Designing a minibinder against a Chloroflexota N-acetyltransferase

The chemical problem at this site was how to cover a spread of greasy and aromatic side chains, many of them on loops, while accommodating the polar backbone that ran between them. Hydrophobic surface generally favors burial, whereas polar groups cost energy to bury without a partner. The target was an N-acetyltransferase from Chloroflexota, possibly one domain of the full protein, and the binder was a 65-residue helical miniprotein. All structures and binding effects here were computed, and none was measured in a laboratory.

Target sequence: MPPRDMIVPLLTLPDWTAAAARAGTGGVRVRRAHPWDLSPARAFAERYFTRGWADELSCAWARTPISAFLAVDGPEIVGFAAYDCAHPGVFGPTGVRPDRRGRGIGAALLLRCLHDMRARGYLYGIIGAVGPAAFYEKVCGALLLPEHWPSYVTDGG

Starting binder: MISREEKLREILRDYLIALADLVEKFGGGDFREAVEALVKYMSHLYGVPEEEVERLIKELEQEMR

Here is the predicted structure of the unmutated complex.
Amino acid sequence: MPPRDMIVPLLTLPDWTAAAARAGTGGVRVRRAHPWDLSPARAFAERYFTRGWADELSCAWARTPISAFLAVDGPEIVGFAAYDCAHPGVFGPTGVRPDRRGRGIGAALLLRCLHDMRARGYLYGIIGAVGPAAFYEKVCGALLLPEHWPSYVTDGG
Amino acid sequence: MISREEKLREILRDYLIALADLVEKFGGGDFREAVEALVKYMSHLYGVPEEEVERLIKELEQEMR
């Protein structure tokens, strides 16, 4: 079965402040990536996820401003989220260090990216090759597109 | 001040615009099939009958012409 995509309209997004505050009580801050974060962000993605995700994430550095956000605990990267990597208007890749999950970091990263997509002028985002649809439904109200819908990333675009 | 129905209308409008643009831009997907999915999703999320969501969508589509 091909992976399914979700669509998230951006004009009625939930506010991201509460998710950012929750992450902040654990000492984690979400911020836009700097140009010099490229190498450490790639290393993080490769270490905890895959080389493919590291390559995809690096595409965000071709945007101005950079279309990637990092979750940091002091100098340490503990998560990332990006958009405009595989295709314009597509959210991903995103990940949180496995031992830091369940603390609002992923939600903060997701919402920060979606709000940045809105600020850039997108009306909606596509979340491609969705693993945990329930997460996106709960956090941002994303709608799972019907089965066999053409993949935005691979079939169109 | 926004009522619950007005909030639902706002969200539905946002979805309809997004879905219409997605179908127009990339083709291949069926707009009505996506609207059916939206009806079920919003009915479940807001706890309202699907018929009510369908009614609101029809009203919105006429307003958006």
């Amino acid at each position: 079965m091909p992976p399914r995509d979700m669509i998230v309209p951006l004009l009625t997004l939930p506010d991201w402040t509460a998710a950012a505050a929750r992450a902040g009580t654990g000492g984690v801050r979400v911020r836009r990536a700097h140009p010099w974060d490229l190498s450490p962000a790639r290393a993080f993605a490769e270490r905890y996820f895959t080389r493919g995700w590291a390559d995809e994430l690096s595409c965000a550095w071709a945007r101005t401003p950079i279309s990637a956000f990092l979750a940091v605990d002091g100098p340490e990267i503990v998560g990332f989220a990006a958009y405009d990597c595989a295709h314009p208007g597509v959210f991903g890749p995103t990940g949180v260090r496995p031992d830091r999950r369940g603390r609002g970091i992923g939600a903060a990263l997701l919402l920060r990216c979606l709000h940045d997509m809105r600020a850039r002028g997108y009306l909606y985002g596509i979340i491609g090759a969705v693993g945990p649809a329930a997460f996106y439904e709960k956090v941002c109200g994303a709608l799972l597109l019907p089965e066999h819908w053409p993949s935005y990333v691979t079939d169109g675009g | 001040m926004i009522s619950r129905e007005e909030k639902l209308r706002e969200i539905l409008r946002d979805y309809l615009i997004a879905l219409a643009d997605l179908v127009e831009k990339f083709g291949g997907g069926d707009f009505r099939e996506a609207v059916e999915a939206l009806v079920k999703y919003m009915s479940h999320l807001y706890g309202v009958p699907e018929e009510e969501v369908e009614r609101l969508i029809k009203e919105l589509e006429q307003e958006m012409r």

In the starting model, the binder's first helix ran from the target's Pro9, Leu11 and Thr12, past Ile7 and Tyr124, to Trp149 and Tyr152. A short loop led into the second helix, which lay along the target's stretch from Glu137 to Trp149. A script chose the changes and applied each set to the running best.

1. This trial combined leucine 19 to glutamine, glycine 29 to lysine and aspartate 30 to glutamine, and predicted binding fell far below the starting design's. Leu19, in the first helix, had rested against the target's Ile7, while loop residues Gly29 and Asp30 had only grazed Trp149. The variant could not be placed reliably on the target. A polar amide may have been a poor neighbor for Ile7, but the loop changes could equally have been responsible.

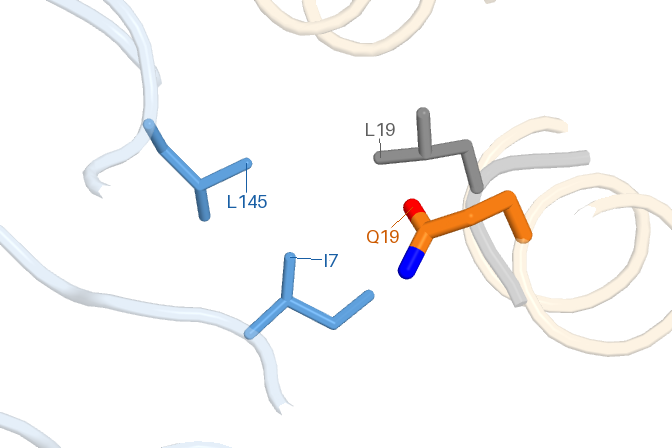
Leucine 19 to glutamine, overlaid on the earlier pose near Ile7 and Leu145, with the old side chain gray, the new one orange and target residues blue. In every panel, a dashed line is a polar contact in that particular model; a bond that most other predictions lack is treated as absent in the text.

2. In the computational screen, tyrosine 15 to valine was predicted to weaken binding. The first-helix tyrosine had packed against the target's Pro9 and Leu143 and hydrogen-bonded to the backbone of Gly141. Valine kept the packing partners but lost the bond, and the second helix adjusted, with the binder's Met42 meeting Leu143 as Leu38 left it. A short, branched side chain probably filled this space less well than a ring.

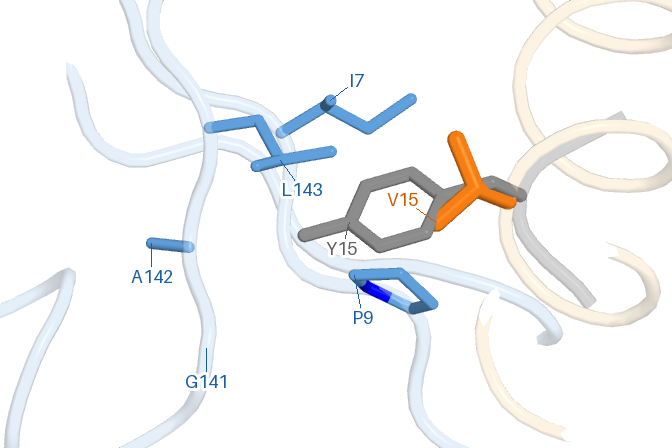
Tyrosine 15 to valine, with the target's Pro9, Gly141 and Leu143.

3. The phenylalanine 26 to tyrosine variant was compared with the running best, and its predicted binding was about equivalent. At the end of the first helix, the ring stayed against the target's Tyr152, now hydrogen-bonding to it, and exchanged Gly156 for Gly157. The binder's Glu33 gained a hydrogen bond to Trp149, but Leu22 lost contact with that residue. Gains and losses may have canceled, and the starting design stayed in place.

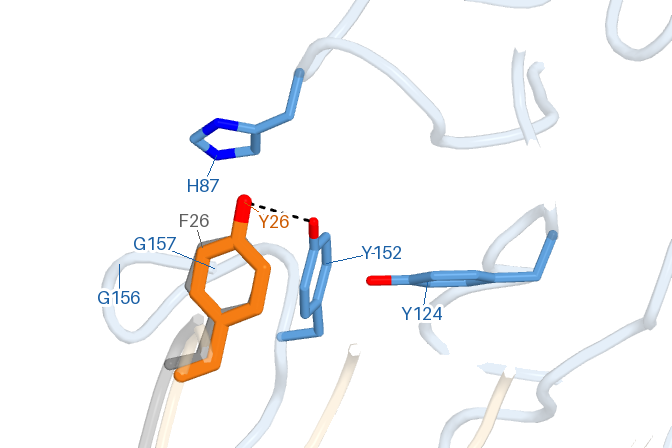
Phenylalanine 26 to tyrosine, near the target's Tyr152, Gly156 and Gly157.

4. The model said that tyrosine 15 to phenylalanine strengthened the interface, and this variant became the running best. The ring still lay against the target's Pro9 and Leu143, although the hydrogen bond to Gly141 disappeared with the hydroxyl. Valine had lost the same bond and fared worse, which suggested that the ring mattered most. The hydroxyl's bond may not have repaid the cost of taking it out of water.

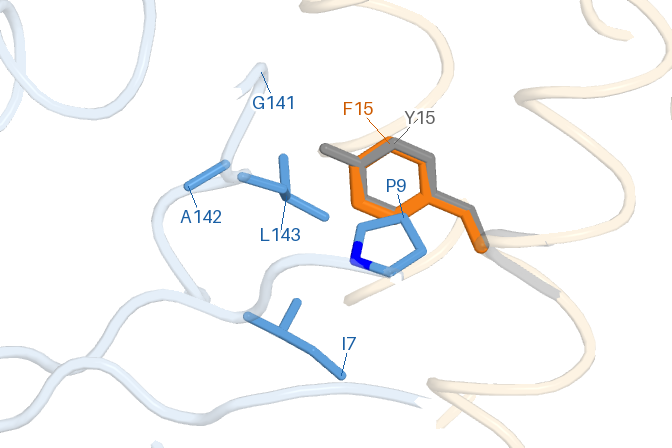
Tyrosine 15 to phenylalanine, with the target's Pro9, Gly141 and Leu143.

5. With aspartate 14 to threonine, the running best was expected to remain the better binder. Asp14, in the first helix, had packed against the target's Pro9, Leu11 and Thr12, hydrogen-bonding to the backbone of the latter pair and to the Thr12 side chain. Threonine touched Pro9 and Leu123 but made none of those bonds, and the binder's Leu22 slipped off Ile7 and Tyr124. A carboxylate is well suited to receiving bonds from backbone amides, and new packing elsewhere apparently could not replace it.

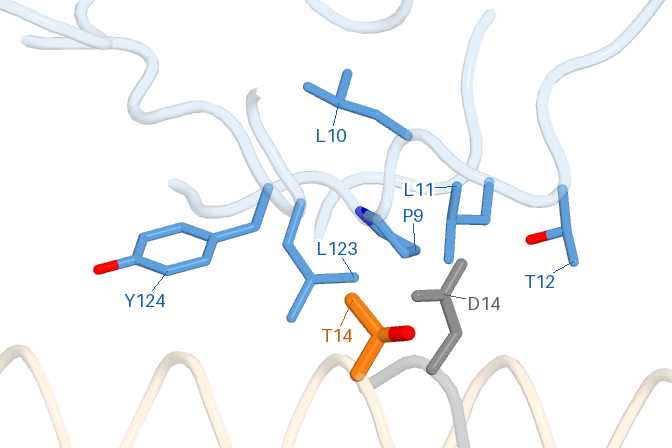
Aspartate 14 to threonine, beside the target's Pro9, Leu11, Thr12 and Leu123.

6. The predicted binding call for aspartate 30 to glycine was a large loss. Both residues merely brushed the target's Trp149, and the binder's Glu33 and Ala34 even gained contacts with His148 and Pro146, respectively. The contacts therefore did not explain the result. Possibly aspartate helped organize the turn into the second helix, and another glycine left an already glycine-rich loop too flexible.

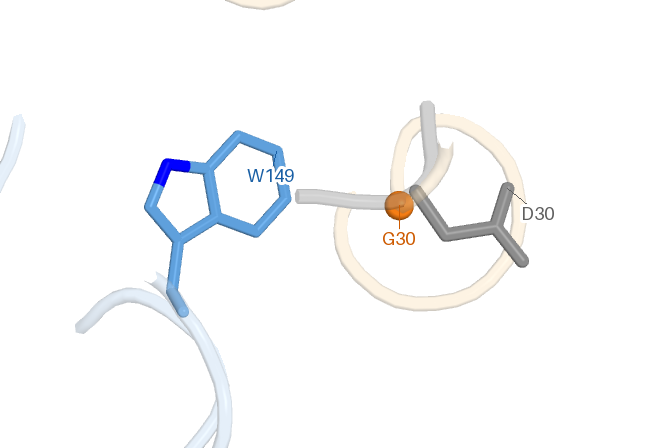
Aspartate 30 to glycine, near the target's Trp149.

7. This trial combined alanine 18 to serine, alanine 37 to glutamate and leucine 45 to lysine, and predicted binding roughly held. In the first helix, Ser18 kept alanine's contact with the target's Tyr124 but lost Ile7. In the second, Glu37 reached Pro146, where alanine had only skimmed Leu143 and Leu144. Lys45, previously a leucine without steady contact, hydrogen-bonded to the backbone of Glu137, while the binder's Tyr41 lost its packing against Ala142. These exchanges brought no net advantage, and none was kept.

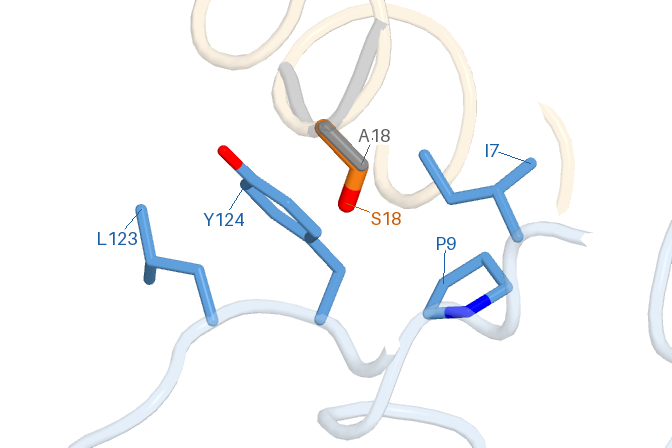
Alanine 18 to serine, with the target's Ile7 and Tyr124.

8. In the screen, arginine 32 to glutamate was predicted to leave binding essentially unchanged. Neither side chain at this second-helix position made lasting contact with the target, which probably explained why reversing the charge mattered so little. The binder's Phe26 picked up the target's Pro150, but the running best was retained.

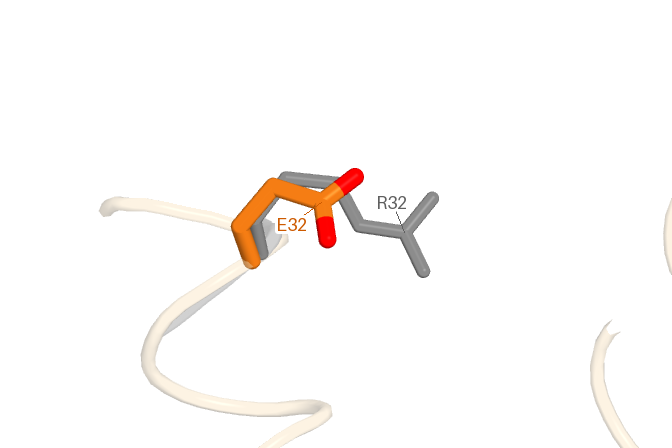
Arginine 32 to glutamate, with no target residue close enough to be drawn.

9. The variant carrying phenylalanine 15 to tyrosine, leucine 19 to isoleucine and tyrosine 41 to serine was predicted to bind worse than the running best. Tyr15 hydrogen-bonded to the backbone of the target's Gly141 and Leu143, but Ile19 loosened leucine's hold on Ile7. The binder's Tyr41, in the second helix, had covered Glu137, Gly141, Ala142 and Leu143 and bonded to the Gly141 and Ala142 backbone; serine scarcely reached Leu143. Losing that ring looked costly, although it was not tested alone and the variant also undid the gain from trial 4.

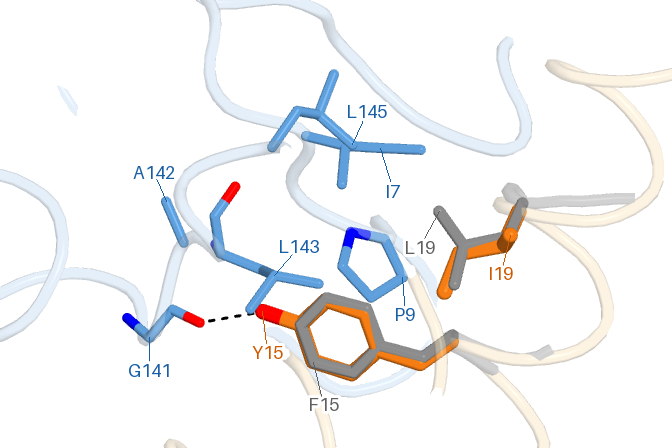
Phenylalanine 15 to tyrosine and leucine 19 to isoleucine, with the target's Ile7, Pro9, Gly141 and Leu143.

10. The model said that aspartate 14 to asparagine, phenylalanine 15 to tryptophan and alanine 18 to histidine together weakened the interface. The larger rings reached more of the target, Trp15 adding Ile7 and His18 trading Ile7 for Pro9 and Leu123. However, Asn14 held no steady contact, and the binder's Ile11 left Thr12. As in trial 5, the aspartate's hydrogen bonds vanished, either because the neutral amide was a poor substitute or because its bulky neighbors displaced it.

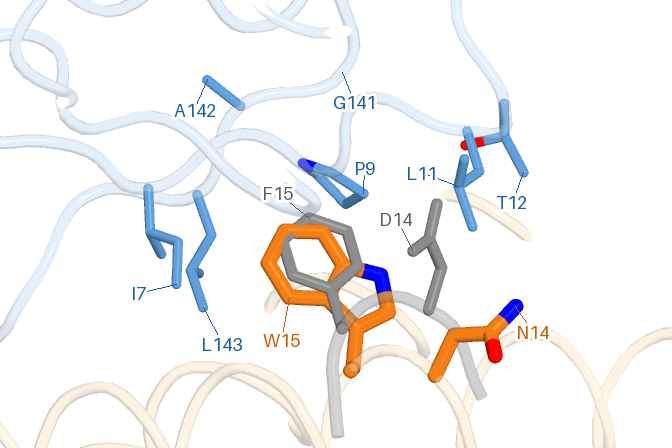
Phenylalanine 15 to tryptophan and aspartate 14 to asparagine, near the target's Ile7, Pro9, Leu11, Thr12 and Leu143.

11. With glutamate 10 to phenylalanine, alanine 18 to serine and glutamate 33 to aspartate, the running best was expected to remain by far the better binder. No dependable bound structure emerged. Previously, Glu10 in the first helix had grazed the target's Thr12, Ala18 had touched Ile7 and Tyr124, and Glu33 had lain against Pro146. Ser18 had been tolerated in trial 7, so suspicion fell more on an exposed ring at position 10 or the shorter reach at 33.

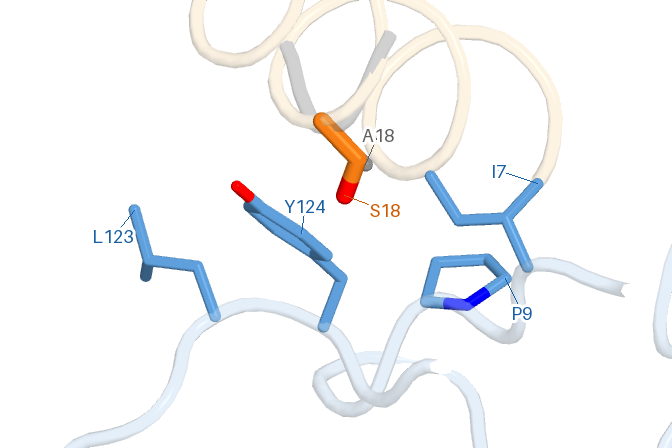
Alanine 18 to serine, overlaid on the earlier pose near the target's Ile7 and Tyr124.

12. The predicted call for alanine 20 to arginine, aspartate 21 to glutamate and alanine 37 to glutamate was a loss. Position 20 stayed clear of the target, and Glu37 again reached Pro146. Asp21, in the first helix, had hydrogen-bonded to the target's Tyr124; the longer glutamate packed against Leu123 and Tyr124 without that bond. The extra carbon may have misplaced the carboxylate, though this change was not isolated. New contacts elsewhere, including a bond from the binder's Glu33 to His148, did not compensate.

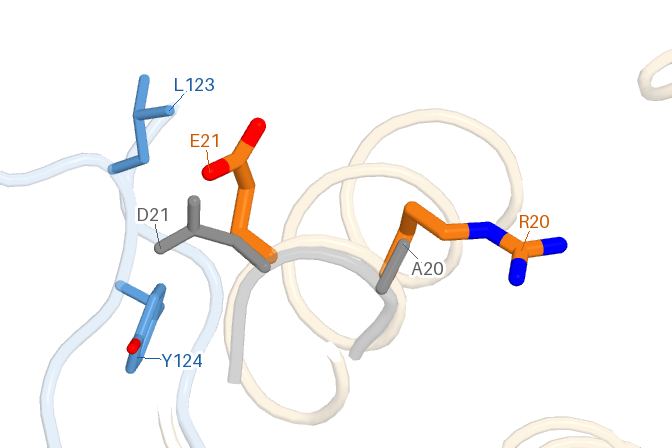
Aspartate 21 to glutamate and alanine 20 to arginine, with the target's Leu123 and Tyr124.

13. This trial combined glutamate 10 to leucine, alanine 18 to serine and aspartate 21 to arginine, and predicted binding worsened sharply. The model could not settle on a complex. Arginine put a long, positive side chain where a short acid had bonded to the target's Tyr124, while leucine put a greasy one at the margin near Thr12. Either might have hurt, perhaps aggravated by the serine.

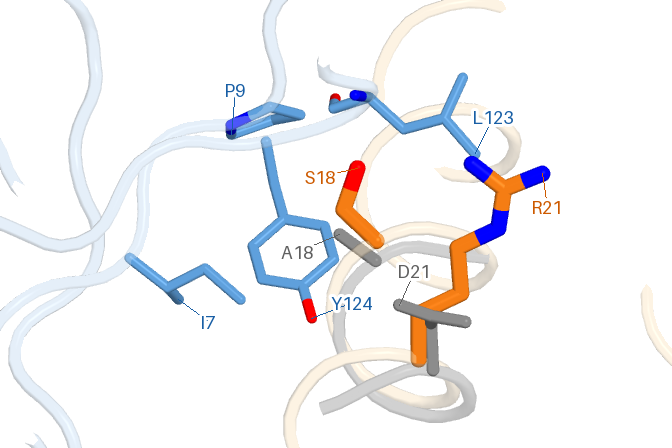
Alanine 18 to serine and aspartate 21 to arginine, overlaid on the earlier pose near the target's Ile7, Leu123 and Tyr124.

14. In the screen, alanine 18 to valine, glycine 29 to tryptophan and aspartate 30 to valine were predicted to weaken binding greatly, leaving no trustworthy pose. Valine might have crowded the target's Ile7 and Tyr124, and tryptophan added considerable bulk beside Trp149 and Pro150. The binder had also lost Asp30, whose replacement alone had been very damaging in trial 6, so neither of the other changes could be convicted.

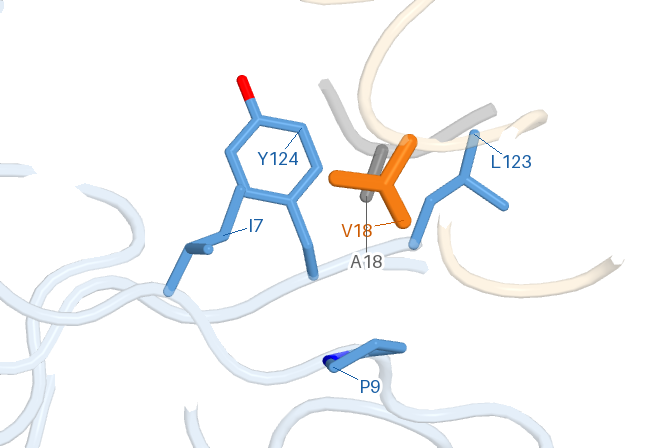
Alanine 18 to valine, near the target's Ile7, Pro9 and Tyr124.

15. The variant carrying glutamate 10 to asparagine, valine 23 to isoleucine and glutamate 33 to tryptophan was predicted to bind far worse than the running best. Each position kept its target partner: Asn10 brushed Thr12, Ile23 in the first helix met Trp149, and Trp33 lay on Pro146. The contacts offered no explanation. Tryptophan did remove a carboxylate that had bonded to His148 or Trp149 in other variants, but that was only a possible cause.

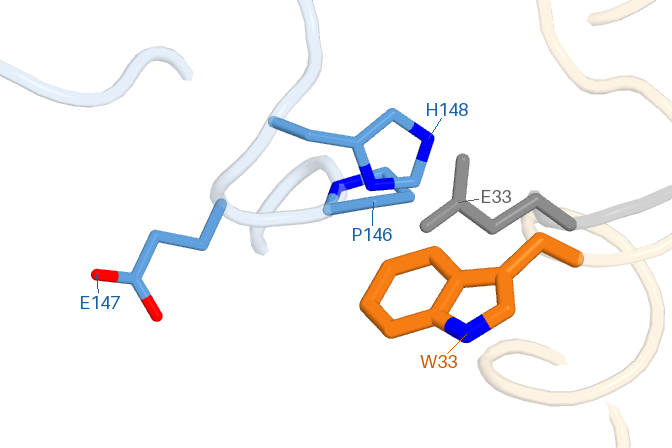
Glutamate 33 to tryptophan, beside the target's Pro146, Glu147 and His148.

16. The model said that phenylalanine 15 to arginine, phenylalanine 26 to isoleucine and leucine 38 to alanine severely weakened the interface, and it found no convincing placement. Phe15 and the second helix's Leu38 had both covered the target's Leu143, while Phe26 had touched Tyr152. Introducing a charge and removing bulk at the same hydrophobic patch plausibly did the damage. The effect of Ile26 could not be separated out.

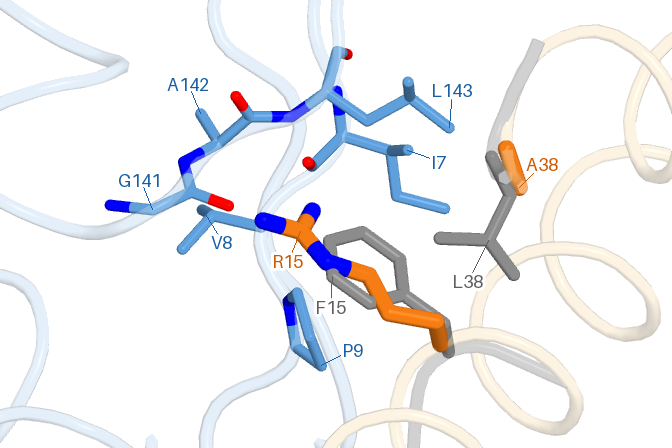
Phenylalanine 15 to arginine and leucine 38 to alanine, overlaid on the earlier pose near the target's Pro9 and Leu143.

17. With glutamate 10 to alanine, phenylalanine 26 to isoleucine and glycine 29 to valine, the running best was expected to be outperformed, and all three changes were kept. Ala10, like glutamate, only skimmed the target's Thr12. Ile26 retained Tyr152 and added Trp149 and Gly156, while Val29 packed against Trp149 and Pro150, which glycine had hardly reached. The binder's Leu19 also gained Leu143, and Glu33 hydrogen-bonded to Trp149. The branched side chains probably enclosed the target's tryptophan more fully, with Asp30 still in place, although no single change could be credited.

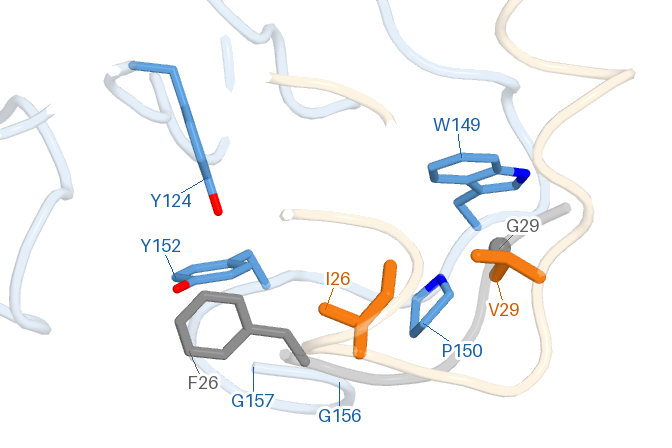
Phenylalanine 26 to isoleucine and glycine 29 to valine, with the target's Trp149, Pro150, Tyr152 and Gly156.

The overall best was the design from trial 17, carrying Ala10, Phe15, Ile26 and Val29. It had a confidently modelled interface and was predicted to bind far better than the starting design.

Final binder: MISREEKLRAILRDFLIALADLVEKIGGVDFREAVEALVKYMSHLYGVPEEEVERLIKELEQEMR

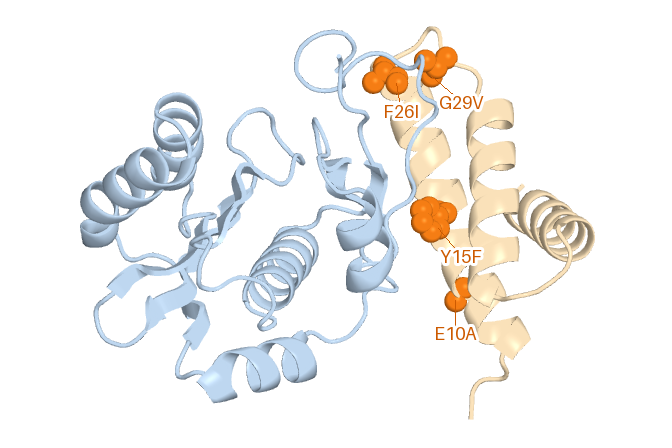
The whole final complex, with the target pale blue, the binder pale orange and side chains that differ from the start as orange spheres.

For this target, the predictions favored hydrophobic coverage supported by well-placed polar groups. The clearest evidence was for an aspartate at binder position 14, bonding to the target's Leu11 and Thr12, a phenylalanine at 15 against Pro9 and Leu143, and an aspartate at 30 in the loop. Combined changes also supported branched hydrophobic residues at 26 and 29 around Trp149, a short acid at 21 facing Tyr124, and tyrosine at 41 along the stretch from Glu137 to Leu143. The best model kept small residues at 10 and 18, leucines at 19, 22 and 38 against the target's hydrophobic side chains, and Glu33 bonded to His148 and Trp149, though none of these was tested alone.

The predictions argued against shrinking the ring at 15, losing the carboxylate at 14 or putting glycine at 30, and more tentatively against polar or charged residues facing Ile7 and Leu143. Extra hydrogen bonds did not by themselves improve predicted binding, and a residue that hardly touched the target was not necessarily safe to replace.